Client: The target is Esterase/MT1895, from Pseudomonadota: MPEPPAPPANEISAFAGFLGLKILLLGPERVEAELPVRPELLNRNGVLHGGAIMALADVLGGAGTFASLAPGQGTTTVESKTNFFRPLPPDEPARAVSVPLHKGRRTMVWQTSVLRADGKLAAMITQTQMILDPAAPG

The starting minibinder is: SIYVLAVVYRYLGAGYSADEVLEVLRRRAAAYPDDDGSPRRVYEEYARKLRAYREAQGDRHDDREFNAAFIN

In silico complex, binder last:
């Protein structure tokens, strides 16, 4: 059994907590989350900020990748692209689902769908994660 | 924390038994200082939850049911 890697210095993501993101399901084939649409996350038009949507998706794609890695591997985001389709109003939470489209030796691609409470698609993100091999033992 | 759940999934996905994953969690807990806010307590909690889940469900797990044992 391989020796577990050294724990990361900041194991709990402060950024996901700052957003108020609630993970409902974490697994290697699916991540589900909710984001309460707080006033601090609104854009000038009074709907969820596009930057918050991008941040939400980044957390989910990263988490799904992290759960899919072999022990000792890490990951970093190489590319992320967002298409915005519909606004997300403040009086209901945004719902997000992320699933893997590709799990290769060097990369993974995750697709995150962000949904309105009525089930209509508000945004879609594809995100490429690089798989990083562990550093050699010192 | 969901980070620790991701660690559980990584080792199970690599083919390790639940007993081997329990040992990974124990070793990770021991790597942290035993103080307030330390990840040690989170790893210990997840080890207890994994042990309890295995005793109740054996090796079978539905992802939603499995997650519920840790997140709630």
């Amino acid at each position: 059994m391989p020796e577990p890697p050294a724990p990361p210095a900041n194991e709990i993501s402060a950024f996901a907590g700052f957003l108020g993101l609630k993970i409902l399901l974490l697994g290697p084939e699916r991540v589900e989350a909710e984001l309460p649409v707080r006033p601090e996350l609104l854009n000038r038009n009074g709907v969820l900020h596009g930057g918050a949507i991008m941040a939400l998706a980044d957390v989910l794609g990263g988490a799904g990748t992290f759960a899919s890695l072999a022990p000792g591997q890490g990951t970093t985001t190489v590319e992320s692209k967002t298409n915005f389709f519909r606004p997300l109003p403040p009086d209901e939470p945004a719902r997000a689902v992320s699933v893997p489209l590709h799990k290769g030796r060097r990369t993974m691609v995750w697709q995150t769908s962000v949904l309105r409470a009525d089930g209509k698609l508000a945004a879609m993100i594809t995100q490429t994660q690089m798989i990083l091999d562990p550093a050699a033992p010192g | 924390s969901i980070y620790v759940l991701a660690v559980v999934y990584r080792y199970l996905g690599a083919g390790y038994s639940a007993d081997e994953v329990l040992e990974v969690l124990r070793r990770r807990a021991a790597a942290y200082p035993d103080d307030d806010g330390s990840p040690r307590r989170v790893y210990e909690e997840y080890a207890r939850k994994l042990r309890a889940y295995r005793e109740a469900q054996g090796d079978r797990h539905d992802d939603r049911e499995f997650n519920a044992a840790f997140i709630n």

Consultant: All structures and effects on binding here come from computational prediction rather than laboratory measurement.

Client: What does the first step, Ile2Ser/Tyr16Leu in the binder, do?

Consultant: It is predicted to bind far worse, with no reliable docking position. Ile2, in the first helix, packs against target Ile23 and Leu26, while loop residue Tyr16 only grazes target Pro71. Small, polar serine probably covers that hydrophobic patch poorly, though either mutation could be responsible.

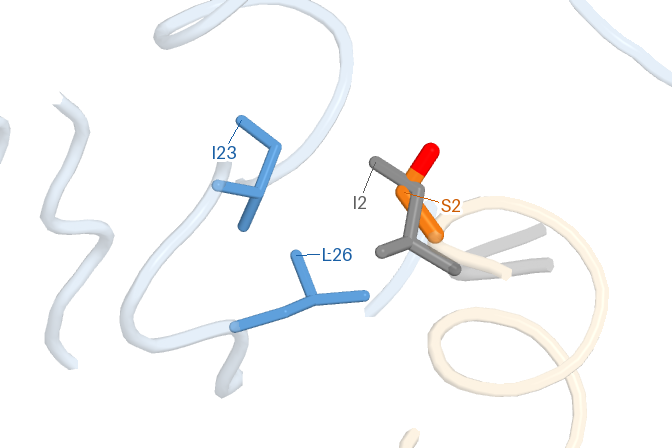
Ile2Ser is overlaid on the earlier pose by target Ile23 and Leu26, with the old side chain gray, the new one orange and target residues blue. Only one of the repeated predictions is pictured each time, with dashes for its possible hydrogen bonds; the text follows the consensus of the predictions, so the two can differ.

Client: And Glu23Val/Arg64Asn?

Consultant: The modelled interaction gets much weaker, and the pose becomes uncertain. Binder Glu23, in the second helix, has no steady contact. Arg64, in the fourth, touches target Leu25 and pairs with target Glu32, despite the like-charged Arg30 nearby. Losing that salt bridge may contribute.

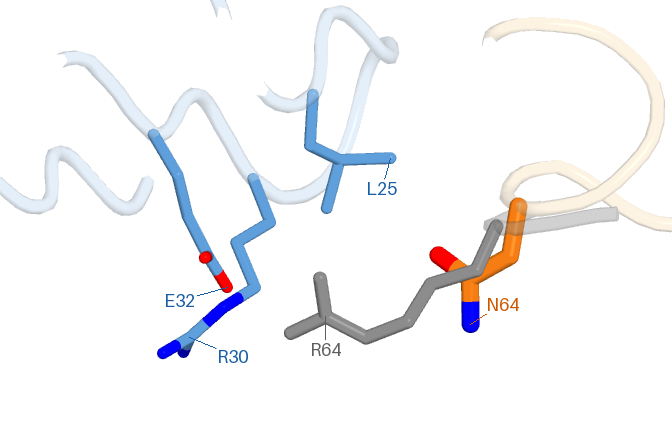
Arg64Asn is shown with target Leu25, Arg30 and Glu32.

Client: What about Tyr16Leu alone?

Consultant: It is predicted to be tolerated, with no real gain, so the starting design stays. Only a glancing contact with target Pro71 disappears. This points to Ile2Ser as the main problem in the first step.

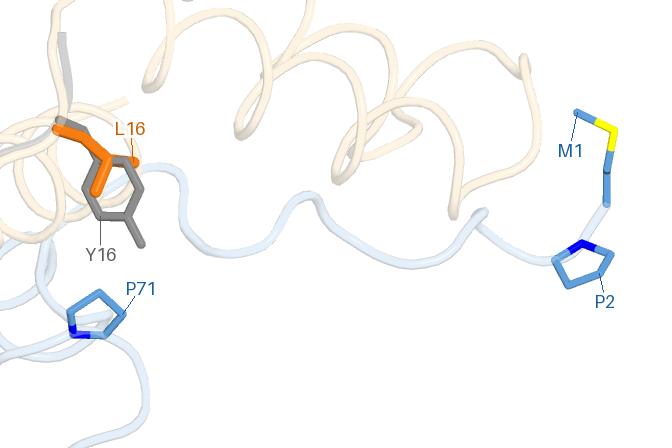
Tyr16Leu appears near target Met1, Pro2 and Pro71.

Client: How does Glu23Met/Pro39Ile fare?

Consultant: It is expected to reduce affinity sharply, leaving no dependable pose. Neither Glu23 nor Pro39, in the binder's third helix, touches the target steadily, so contacts do not explain this.

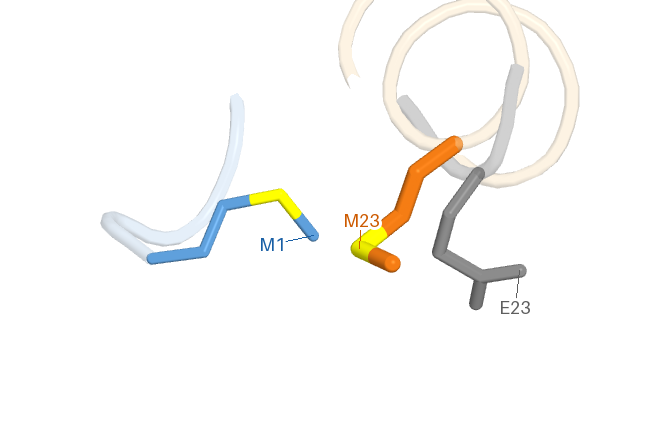
Glu23Met is overlaid on the earlier pose near target Met1.

Client: And Gly13Arg/His61Leu?

Consultant: This is predicted to strengthen binding and becomes the best design so far. Gly13, in the first helix, has no steady contact, whereas arginine reaches the backbone of target Ser68 with a hydrogen bond. Binder loop position 61 makes no steady contact either way. The binder also gains packing on target Glu11, Ile12 and Ile23, while its Arg10 loses some contacts. The new bond plausibly helps, but neither mutation is tried alone.

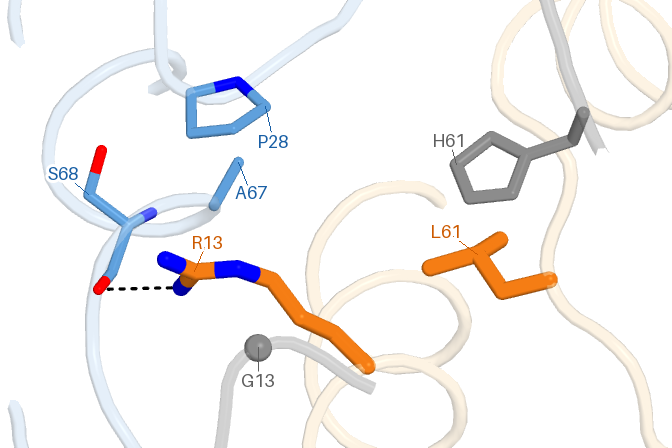
Gly13Arg/His61Leu is shown with target Pro28, Ala67 and Ser68.

Client: What does Val7Met add to that?

Consultant: It is predicted to bind better and is carried forward. Oddly, Val7 in the first helix packs on target Glu11 and Phe66, while methionine merely brushes Phe66. However, binder Ala6 now meets target Leu26, and binder Arg10 regains target Ala67, so the helix may be seated more favorably.

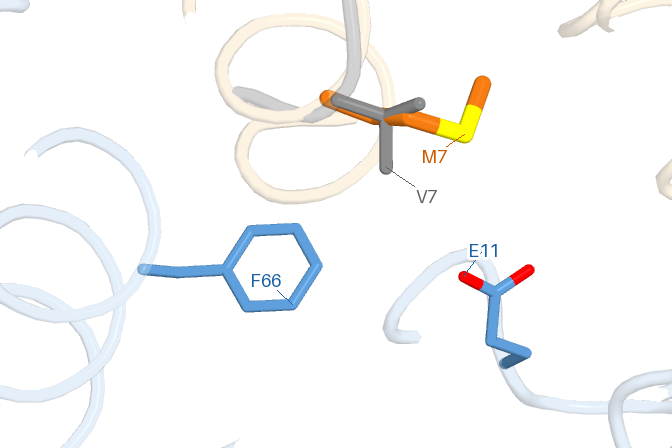
Val7Met appears beside target Glu11 and Phe66.

Client: How about Ala6Trp/Arg13Tyr?

Consultant: The pair is predicted to be very damaging, and no convincing complex forms. Binder Ala6 sits against target Leu26 and Ala67, probably with little room for tryptophan. Replacing Arg13 also gives up its hydrogen bond to target Ser68.

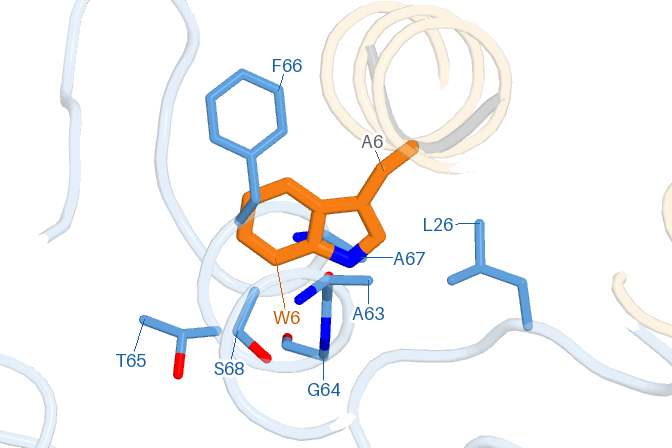
Ala6Trp is overlaid on the earlier pose among target Leu26, Ala63, Phe66 and Ala67.

Client: And Leu5Phe/Ile71Val?

Consultant: The modelled interaction gets weaker. Phenylalanine keeps Leu5's contact with target Leu26. In the binder's fourth helix, Ile71 spans target strand residues Ile23, Leu24 and Leu25, but the shorter valine reaches only Leu24. The first helix loses some packing too, so reduced hydrophobic coverage is a plausible cause.

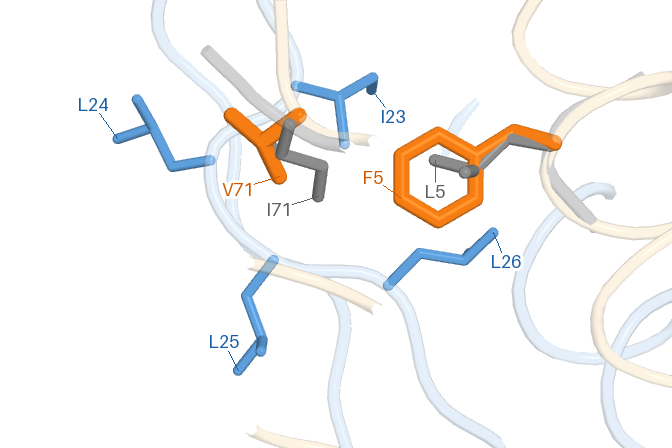
Leu5Phe/Ile71Val is shown along target Ile23, Leu24, Leu25 and Leu26.

Client: What happens with Ala6Phe/Arg27Ile?

Consultant: It is predicted to bind much worse, without a trustworthy pose. Arg27, in the binder's second helix, hardly touches target Glu3. The likelier cause is another large ring replacing Ala6 against target Leu26 and Ala67.

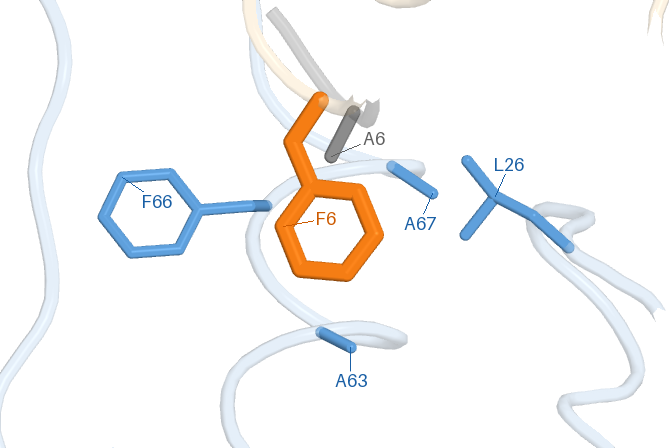
Ala6Phe appears with target Leu26, Ala63, Phe66 and Ala67.

Client: And Tyr11Arg/Arg13Leu?

Consultant: Affinity is expected to fall steeply, and the binder's placement becomes unclear. Tyr11, in the first helix, rests on target Pro71, a favorable pairing of rings that arginine cannot reproduce. Leucine's side chain cannot hydrogen-bond to target Ser68. Either loss could matter.

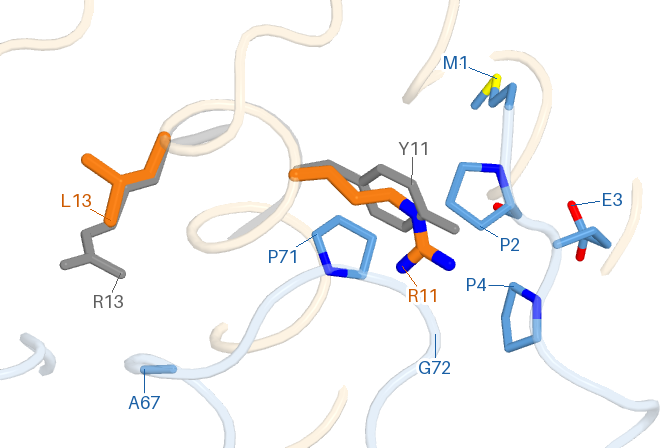
Tyr11Arg/Arg13Leu is overlaid on the earlier pose near target Pro4, Ala67 and Pro71.

Client: What does Tyr3Phe/Ala31Glu do?

Consultant: It is predicted to be advantageous and is now the best design so far. In the first helix, phenylalanine keeps tyrosine's packing on target Gly62, Ala63 and Phe66, and trades target Ser13 for Glu11. Dropping the hydroxyl may suit this largely nonpolar surface. Binder Leu5 and Met7 gain packing, and Tyr11 hydrogen-bonds to the backbone of target Pro5. Glu31, in the second helix, has no steady contact, like the alanine before it, but could contribute indirectly.

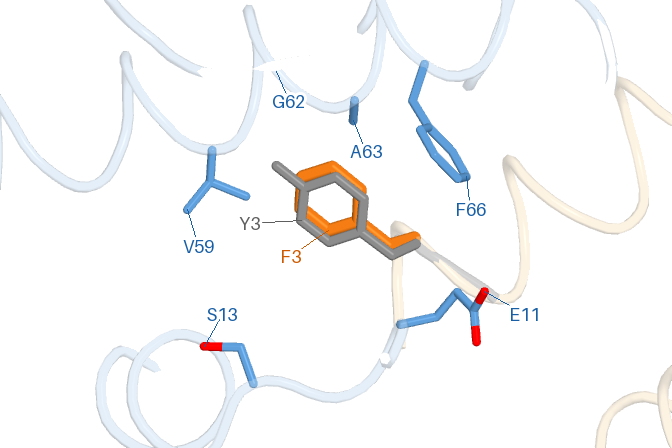
Tyr3Phe is shown with target Glu11, Ser13, Gly62, Ala63 and Phe66.

Client: How does Tyr9Asp/Arg28Val compare?

Consultant: It is predicted to weaken binding greatly, with no settled pose. Binder Tyr9 lies on target Pro28. Arg28, in the second helix, hydrogen-bonds to the backbone of target Pro7 and Ala9 and forms a salt bridge with target Glu11. Valine can supply none of those bonds, and aspartate is a poor substitute for a ring.

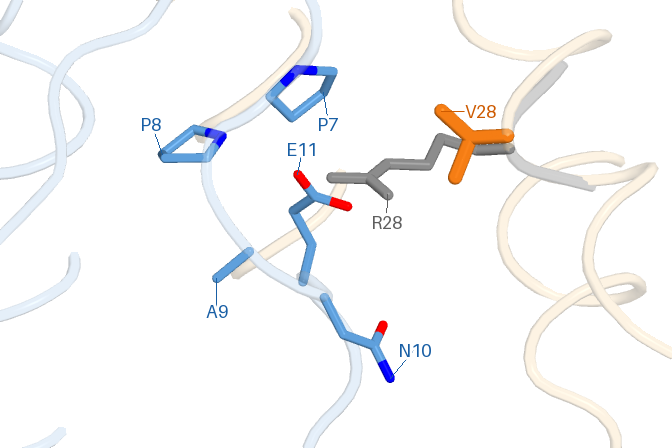
Arg28Val is overlaid on the earlier pose beside target Pro7, Ala9 and Glu11.

Client: And Val4Leu/Ala14Pro?

Consultant: The modelled interaction becomes far weaker and loses its defined pose. Binder Val4 packs on target Glu11 and Ile12, and Ala14 on target Pro71. Leucine may crowd its site, or proline, lacking a backbone amide hydrogen, may distort the first helix.

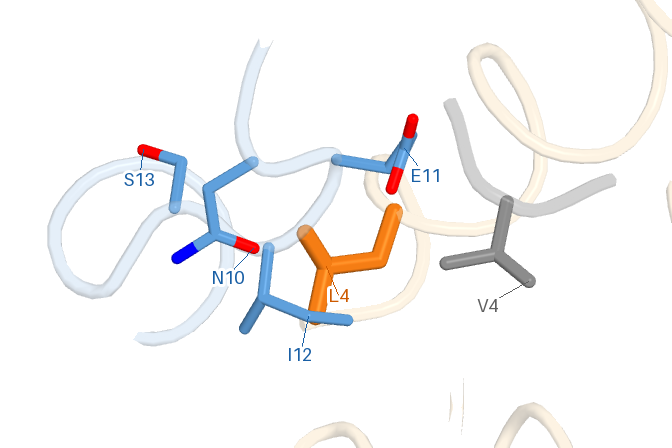
Val4Leu is overlaid on the earlier pose near target Glu11 and Ile12.

Client: What about Ala6Arg/Tyr32Phe?

Consultant: This is predicted to be highly damaging, and no clear pose emerges. Binder loop residue Tyr32 only skims target Asn10. Ala6 now nestles against target Leu26, Phe66 and Ala67, where a long, charged side chain probably fits badly.

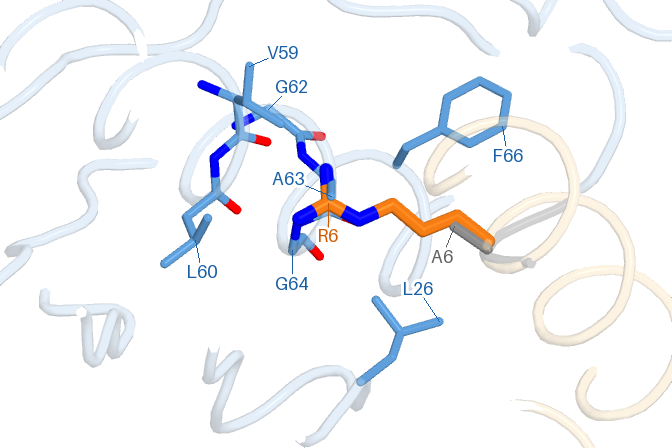
Ala6Arg is overlaid on the earlier pose among target Leu26, Ala63 and Phe66.

Client: And Asn67Val/Ile71Leu?

Consultant: It is expected to reduce affinity substantially. In the fourth helix, Asn67 touches target Leu25 and hydrogen-bonds to the backbone of target Leu26. Valine packs more broadly along that strand but loses the bond, while binder Leu71 keeps only target Ile23, giving up Leu24 and Leu25. The added nonpolar contact apparently cannot compensate.

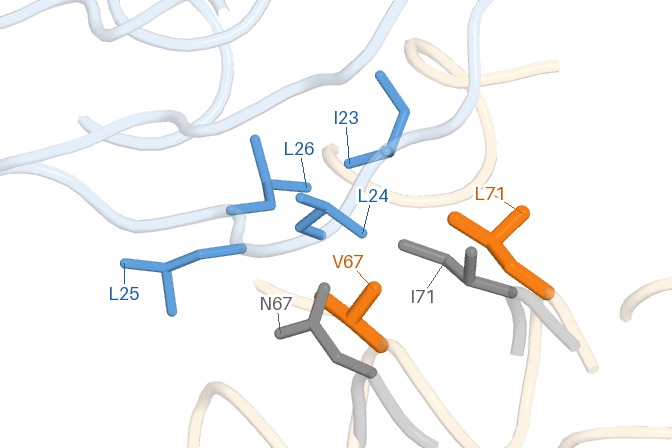
Asn67Val/Ile71Leu is shown along target Ile23 to Leu26, with the old binder overlaid on the new pose.

Client: How does Phe3Met/Pro39Lys do?

Consultant: Predicted binding is essentially unchanged, and the pair is not kept. Methionine retains target Glu11, Ala63 and Phe66, losing Gly62, while lysine touches target Ile12 as Pro39 now does. A flexible hydrophobic chain seems able to stand in for the ring.

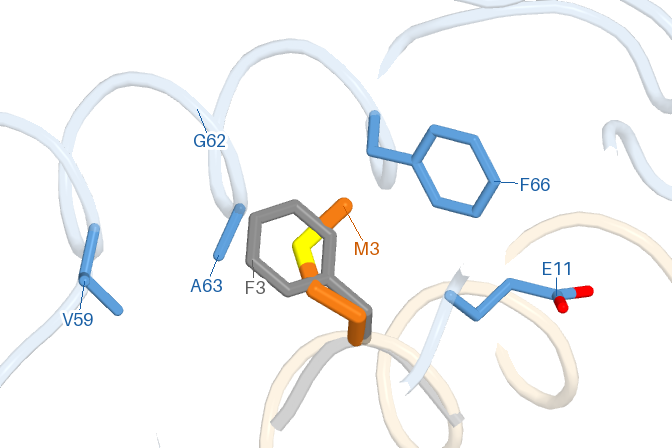
Phe3Met appears with target Glu11, Gly62, Ala63 and Phe66.

Client: And Ala6Tyr alone?

Consultant: It is predicted to bind far worse, with no credible pose. This isolates binder position 6: the space against target Leu26, Phe66 and Ala67 seems too tight for a large side chain, consistent with the tryptophan, phenylalanine and arginine variants.

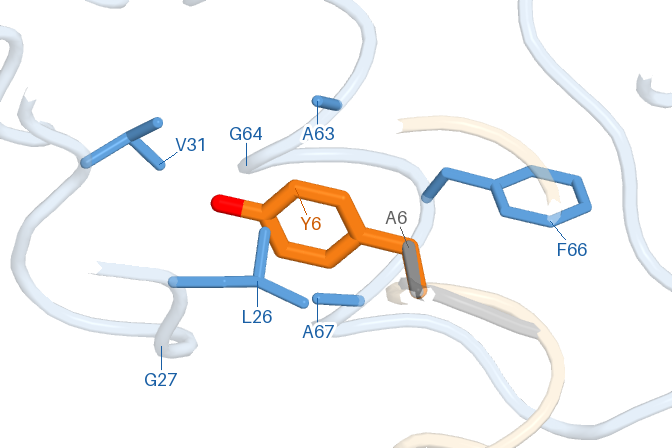
Ala6Tyr is overlaid on the earlier pose among target Leu26, Phe66 and Ala67.

Client: What about Phe3Ile/Arg10Asp?

Consultant: The modelled interaction gets much weaker, and docking is unreliable. Arg10, in the first helix, hydrogen-bonds to the backbone of target Phe66, Ala70 and Gln73. Aspartate is short and cannot donate such bonds. Branched isoleucine may also fit Phe3's site against target Ala63 and Phe66 poorly.

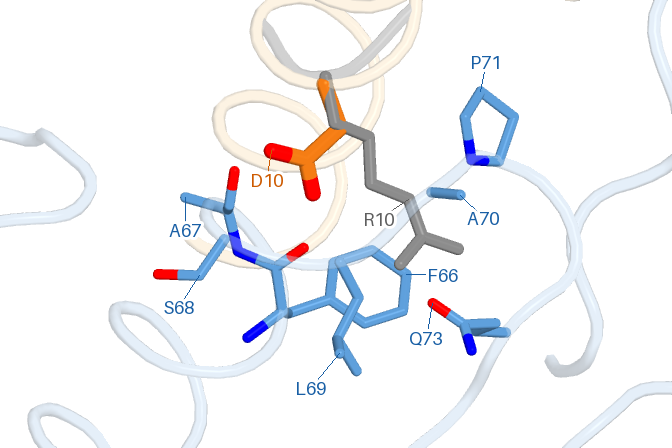
Arg10Asp is overlaid on the earlier pose near target Phe66, Ala70 and Gln73.

Client: Which design is best overall?

Consultant: The one carrying Tyr3Phe/Val7Met/Gly13Arg/Ala31Glu/His61Leu, which is predicted to bind far better than the start, with a confidently modelled interface.

Its sequence is: SIFVLAMVYRYLRAGYSADEVLEVLRRRAAEYPDDDGSPRRVYEEYARKLRAYREAQGDRLDDREFNAAFIN

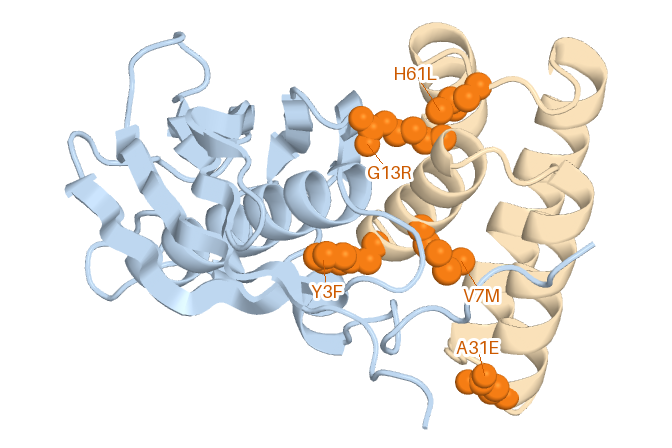
The final complex shows the target in pale blue and the binder in pale orange, with side chains that differ from the start as orange spheres.

Client: So what does this target want from a binder?

Consultant: The predictions favor a first helix fitted closely to the target's nonpolar surface around Ile23, Leu26, Ala63, Phe66 and Ala67. On the binder, that means hydrophobic residues at 2 and 5, phenylalanine or methionine at 3, methionine over valine at 7, and a small alanine at 6. Binder Tyr9 and Tyr11 cover target prolines, and Ile71 spans the target strand.

They also favor hydrogen-bond donors facing the target's backbone: binder Arg10, Arg13, Arg28 and Asn67, with Arg28 also pairing with target Glu11. Most of this evidence comes from paired mutations, so individual roles remain inferences. The predictions argue against removing those donors, shortening the hydrophobic anchors, putting proline in the first helix and, most clearly, adding bulk at position 6.